Interviewer: The target is a Variovorax response regulator of citrate/malate metabolism: MPLITFVAEDSEIVLDALIQALERLVQARVIGTATTAADSIAWLVANAEEWDLAVIDLYLNQGTGLEILTAVAERLPWQRVAILAIDPADPVRETCLSLGANAVFDKSTQLESFIEFCGRAGKSASTL

The starting nanobody, numbered sequentially, is: QVQLQESGGGLVQTGGSLRLSCKASGRTSSILRMAWSRQAPGKQREFVASIPWKIPGTYYSGSVKGRFTVSRDNAKETVYLQMNDLKPEDSAVYYCAARVLTDDYTYVNDYQYWGRGTQVTVSS

Structure prediction before any mutation:
């Protein structure tokens, strides 16, 4: 079963690399992308029952990943949110987790951990 | 390392109110977020409300928004759920849950600790 995935990322090069990694290594299917917080929120709300994983870059040119995270605080039990950031300090990680993110990864040093997380992410514990 | 004990459930008439409490004990300094979920017979457990432990914010399911209020008292290590304008469809076992800080900052399951639940029954 493919992991139905949304990605918020404003770098076209990074976005393409993320999509390739998710689809090849995790057997995900990326069905939506956005480059701003506002467009991400609009997509995620319009498709509130359709996605399994949201991958959100914390720092976007327009808006922040924290705005997106807050907007999806109410979600289905199997829906997971991963935050990607450059060099996230511990207070930033804890804030994201307190707001409901399932994981926070450094996008320059923790991509292997991100992929491993995505491989474990899916429907509730009943699918293990 | 965290134990959760719910209280305050009971029988109430449609339109009535109840206040649930959830006392946390153990390594409560590791708590990041607390939540209320509920499960009615024959149904899946559903999210009701949540509150971050150390930063502002409250979050609600659409079915309870405007009627229920989640709050916390960190000094008493307690989270509350004020339930107003109760309806028969609110009848369920209500569970308290805690998300705690882990070594790897990674959560496949949203909450690691759960209470035993408290029954709320709303009569018509």
């Amino acid at each position: 079963m493919p992991l139905i995935t949304f990605v918020a990322e404003d770098s076209e090069i990074v976005l393409d690399a993320l999509i390739q990694a998710l689809e090849r290594l995790v057997q995900a299917r990326v069905i939506g992308t956005a480059t701003t917080a506002a467009d991400s929120i609009a997509w995620l709300v319009a498709n509130a029952e359709e996605w399994d994983l949201a991958v959100i870059d914390l720092y976007l040119n327009q808006g922040t990943g924290l705005e997106i995270l807050t907007a999806v605080a109410e979600r289905l039990p199997w829906q997971r949110v991963a935050i990607l950031a450059i060099d996230p300090a511990d207070p930033v990680r804890e804030t994201c987790l307190s707001l409901g993110a399932n994981a926070v990864f450094d996008k320059s040093t923790q991509l292997e951990s991100f992929i491993e997380f995505c491989g474990r992410a899916g429907k509730s514990a009943s699918t293990l | 390392q965290v134990q959760l004990q719910e209280s305050g459930g009971g029988l109430v008439q449609t339109g009535g109110s109840l206040r649930l409490s959830c006392k946390a004990s153990g390594r409560t300094s590791s708590i990041l977020r607390m939540a209320w979920s509920r499960q009615a017979p024959g149904k899946q457990r559903e999210f009701v409300a949540s509150i971050p432990w150390k930063i502002p914010g409250t979050y609600y399911s659409g079915s309870v928004k405007g009627r229920f209020t989640v709050s916390r008292d960190n000094a008493k290590e307690t989270v509350y759920l004020q339930m107003n304008d109760l309806k028969p469809e609110d009848s369920a076992v209500y569970y308290c849950a805690a998300r705690v800080l882990t070594d790897d900052y990674t959560y496949v399951n949203d909450y690691q600790y759960w209470g035993r639940g408290t029954q709320v029954t709303v009569s018509s």

Designer: All structures and outcomes here are predicted, not measured.

Interviewer: Does the R33→K, Y105→L variant hold the target more tightly?

Designer: R33 in CDR1 hydrogen-bonds to target S98's backbone; Y105 in CDR3 rests against target R93 and L97. Seemingly not: the predicted grip loosens greatly. No reliable pose emerges to separate the mutations' effects.

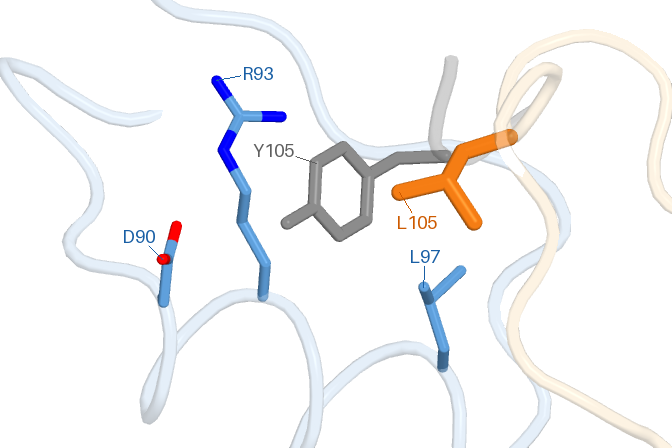
Y105→L, old side chain gray and new orange, with target D90, R93 and L97 in blue. In every panel, a dashed line is a polar contact in that particular model; the description keeps to bonds found in a majority of the models.

Interviewer: Is R99→Y with N109→E, both in CDR3, favourable for binding?

Designer: R99 hydrogen-bonds to the target's L97 and A101 backbones; N109 grazes target R80. Strongly unfavourable, as modelled. Placement becomes uncertain, perhaps because tyrosine cannot reproduce arginine's bonds.

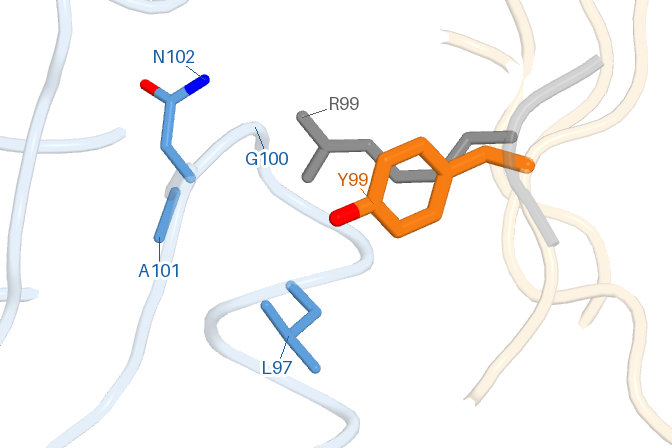
R99→Y beside target L97, A101 and N102.

Interviewer: Is the P52→I, R99→K, Y105→D variant a poorer binder than the running best?

Designer: P52 in CDR2 leans on target S98, while R99 and Y105 both meet target L97. Yes, it is predicted to be far poorer. With three contacts altered and no dependable pose, the cause is unresolved.

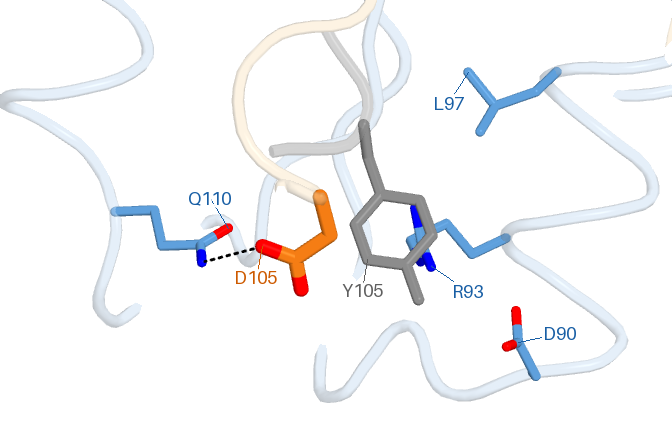
Y105→D near target R93 and L97.

Interviewer: Rank I55→V, P56→D and Y107→W together against the running best.

Designer: In CDR2, I55 touches target S98 and L99, and P56 has no lasting contact. CDR3's Y107 meets target L97 and N102. The variant appears stronger in the model and becomes the running best. V55 retains target L99, D56 brushes it, and W107 reaches target R80, F117 and R120. The nanobody shifts, bringing its R33, S50 and Y59 onto target E74, which may explain the gain.

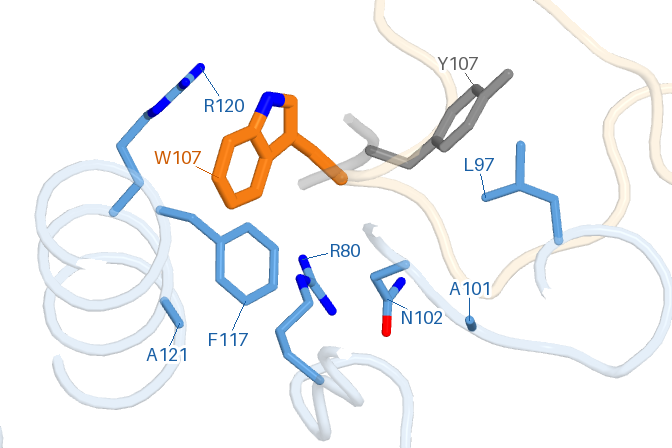
Y107→W with target R80, N102, F117 and R120.

Interviewer: Does S50→H with T106→L tighten the hold?

Designer: S50 in CDR2 hydrogen-bonds to target E74, and T106 in CDR3 to target N102. Apparently not; the computed hold is far looser. No convincing pose remains, possibly because bulkier side chains disrupt those bonds.

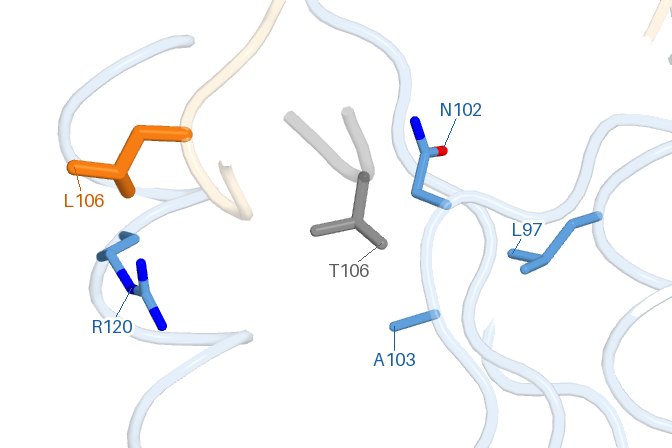
T106→L, overlaid on the earlier pose, with target N102 and A103.

Interviewer: Is R99→Y with T106→N favourable or unfavourable?

Designer: R99 now forms a salt bridge with target E74; T106 meets target N102 and A103. The prediction is very unfavourable. The pose is uncertain, but losing the charge pair plausibly contributes.

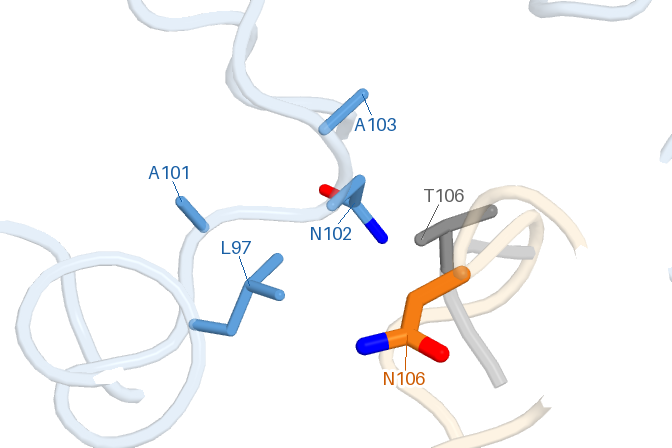
T106→N beside target N102 and A103.

Interviewer: Does R33→S with S50→K make a poorer binder?

Designer: Both original residues engage target E74, R33 through a salt bridge. Yes, a much poorer one is expected. S33 loses steady contact, and K50 bonds to target A73's backbone in a shifted pose. Moving the positive charge apparently fails to preserve the network around E74.

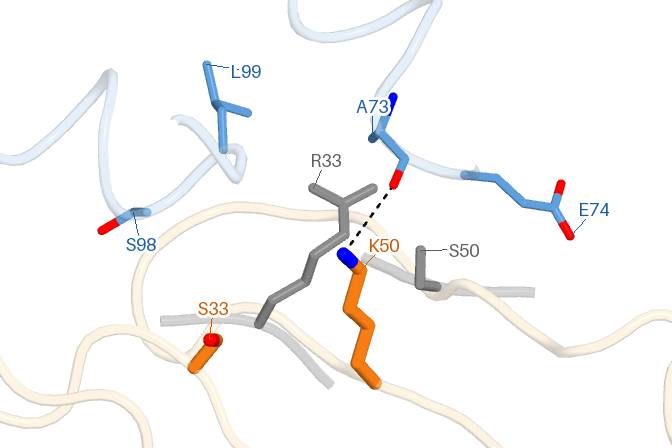
R33→S and S50→K with target A73, E74 and S98.

Interviewer: Which binds more strongly, T106→E with V108→T or the running best?

Designer: T106 bonds to target N102, which CDR3's V108 only skims. The variant is predicted to be far stronger, and both mutations carry forward. E106 lies against target F117 and bonds through its backbone to target R80; T108 makes only glancing contact. Glutamate may suit this arginine-bearing patch, though no salt bridge appears and neither mutation is isolated.

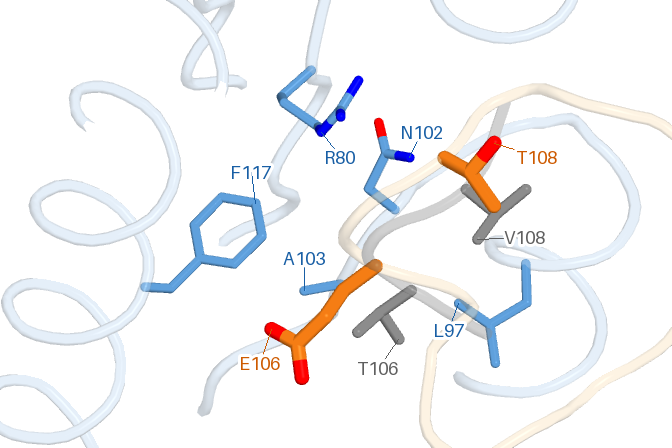
T106→E and V108→T with target R80, N102 and F117.

Interviewer: Does the D56→T, Y111→H variant grip more tightly?

Designer: D56 brushes target L99; Y111 in CDR3 presses against target E74 and hydrogen-bonds to it. Seemingly not; the modelled grip weakens sharply. No trustworthy pose results, and histidine may be too short to replace tyrosine here.

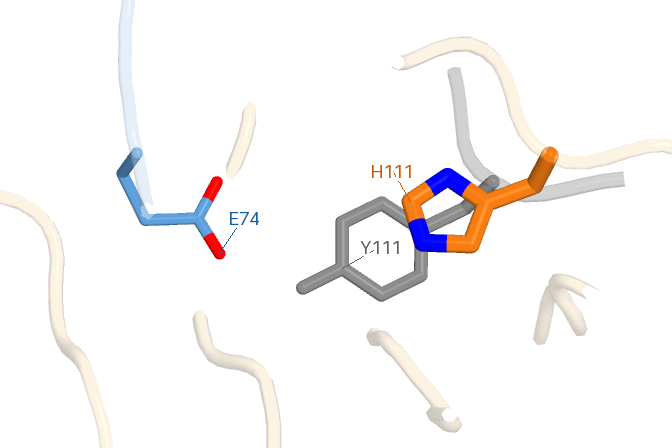
Y111→H beside target E74.

Interviewer: Is L32→P with Y59→L favourable?

Designer: L32 in CDR1 touches target L97; Y59 in CDR2 flanks target E74. Markedly unfavourable, by prediction. The complex is poorly defined; proline could distort the loop, or the aromatic ring could be missed.

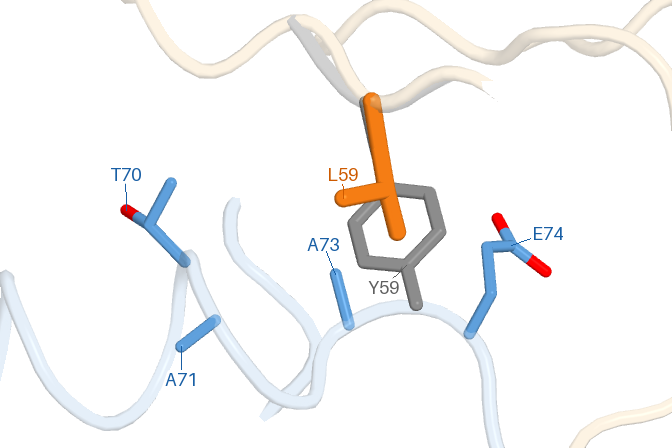
Y59→L near target A73 and E74.

Interviewer: Is the Y105→H, Y111→W variant a poorer binder?

Designer: Y105 nestles against target L97 and N102 and bonds to the L97 and A101 backbones; Y111 bonds to target E74. Yes, far poorer in the model. H105 loses L97, and W111 touches E74 without a hydrogen bond. Either loss could matter.

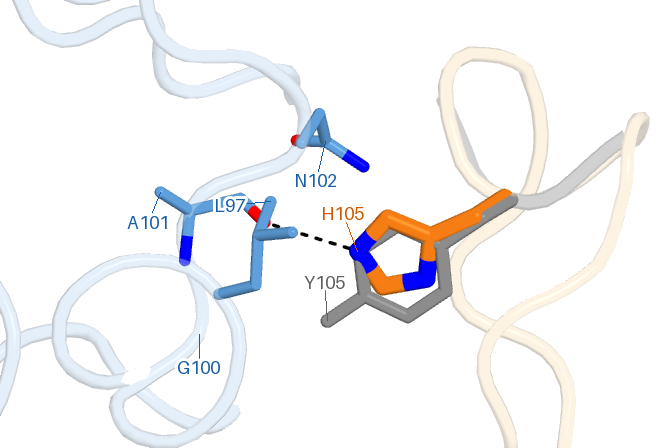
Y105→H with target L97, A101 and N102.

Interviewer: Rank Y105→F with W107→Y against the running best.

Designer: Y105 has those same contacts, and W107 covers target F117 and R120. The variant is computed to bind more strongly and becomes the running best. F105 keeps the packing without the hydrogen bonds, suggesting the ring matters more than the hydroxyl. The restored Y107 hydrogen-bonds to target R120, which may also help.

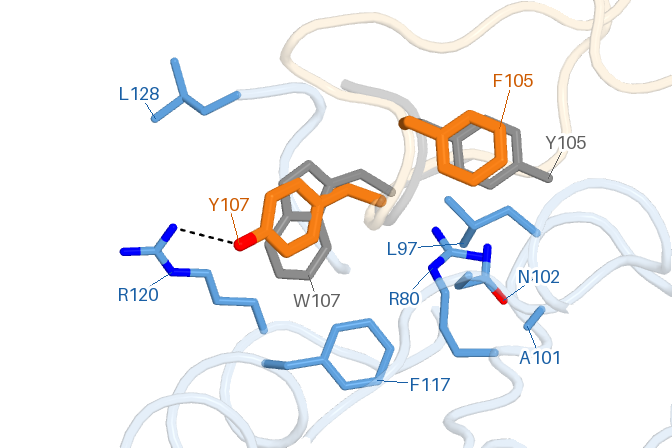
W107→Y and Y105→F with target L97, N102 and R120.

Interviewer: Does D56→V with N109→K hold on more tightly?

Designer: D56 grazes target L99; N109 hydrogen-bonds to the target's N102 and its L76, P77 and Q79 backbones. Apparently not; the predicted hold slackens greatly. V56 still grazes L99, but K109 loses those bonds and binder F105 loses its packing. A compact amide probably fits where lysine cannot.

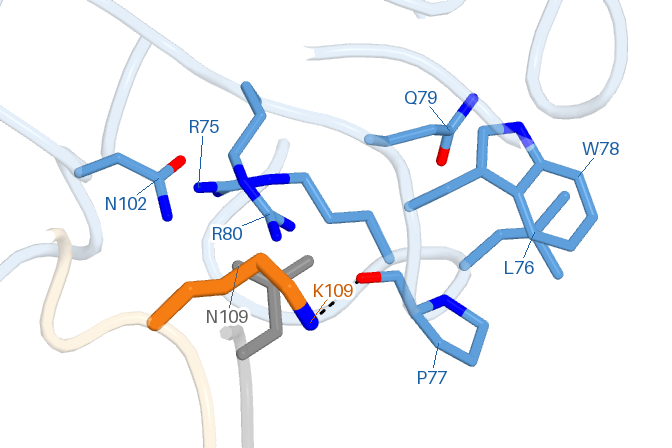
N109→K with target L76, P77, Q79 and N102.

Interviewer: Are L32→Q, E106→Y and Y107→R favourable together?

Designer: L32 now meets target S98, E106 touches target A103 and F117, and Y107 bonds to target R120. Highly unfavourable, as computed. Q32, Y106 and R107 hydrogen-bond to target L97, R120 and A101 respectively, but both backbone bonds to target R80 disappear, perhaps outweighing the additions.

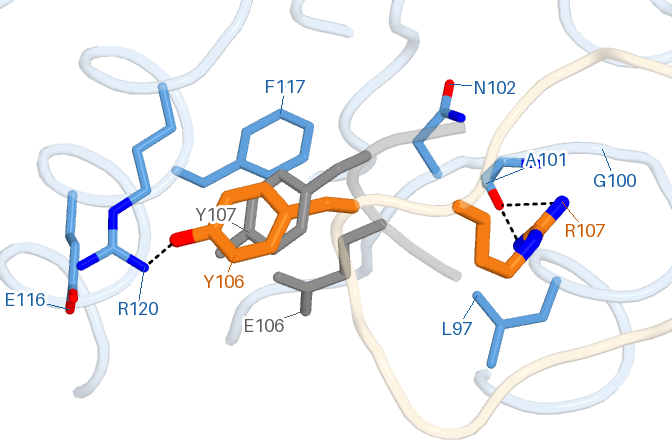
E106→Y and Y107→R with target A101, F117 and R120.

Interviewer: Is the D56→P, E106→G variant a poorer binder?

Designer: D56 skims target L99; E106 rests on target A103 and F117. Yes, it is predicted to be poorer. P56 stays peripheral, while G106 keeps the backbone bond to target R80 but loses the packing, suggesting the side chain contributes.

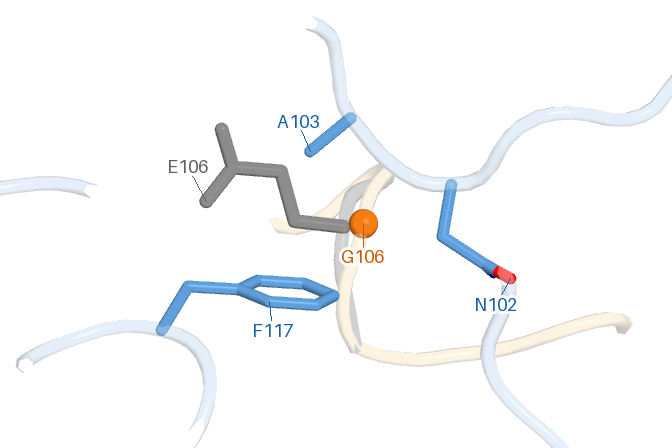
E106→G beside target N102, A103 and F117.

Interviewer: Which design is best overall?

Designer: The one carrying I55→V, P56→D, Y105→F, T106→E and V108→T, predicted to bind far better than the start: QVQLQESGGGLVQTGGSLRLSCKASGRTSSILRMAWSRQAPGKQREFVASIPWKVDGTYYSGSVKGRFTVSRDNAKETVYLQMNDLKPEDSAVYYCAARVLTDDFEYTNDYQYWGRGTQVTVSS

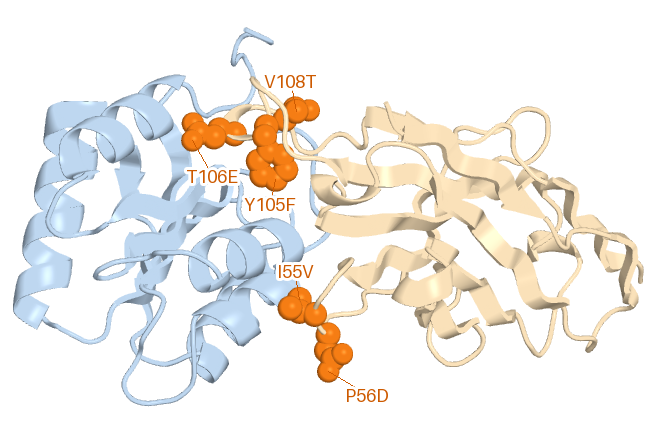
The final complex, target pale blue and binder pale orange, with changed side chains as orange spheres.

Interviewer: What does this target want from a binder?

Designer: The predictions favour surrounding target E74 with the binder's positive R33, small polar S50 and aromatic F47, Y59 and Y111. In CDR3, they favour phenylalanine at 105 against target L97 and N102, glutamate at 106 against target F117, tyrosine at 107 bonding to target R120, and asparagine at 109 for the target's backbone. They discourage removing E74's partners, putting lysine at 109, replacing the six-membered ring at 105, or breaking the backbone bonds to target R80. Because the mutations come in groups, each single-position preference remains an inference.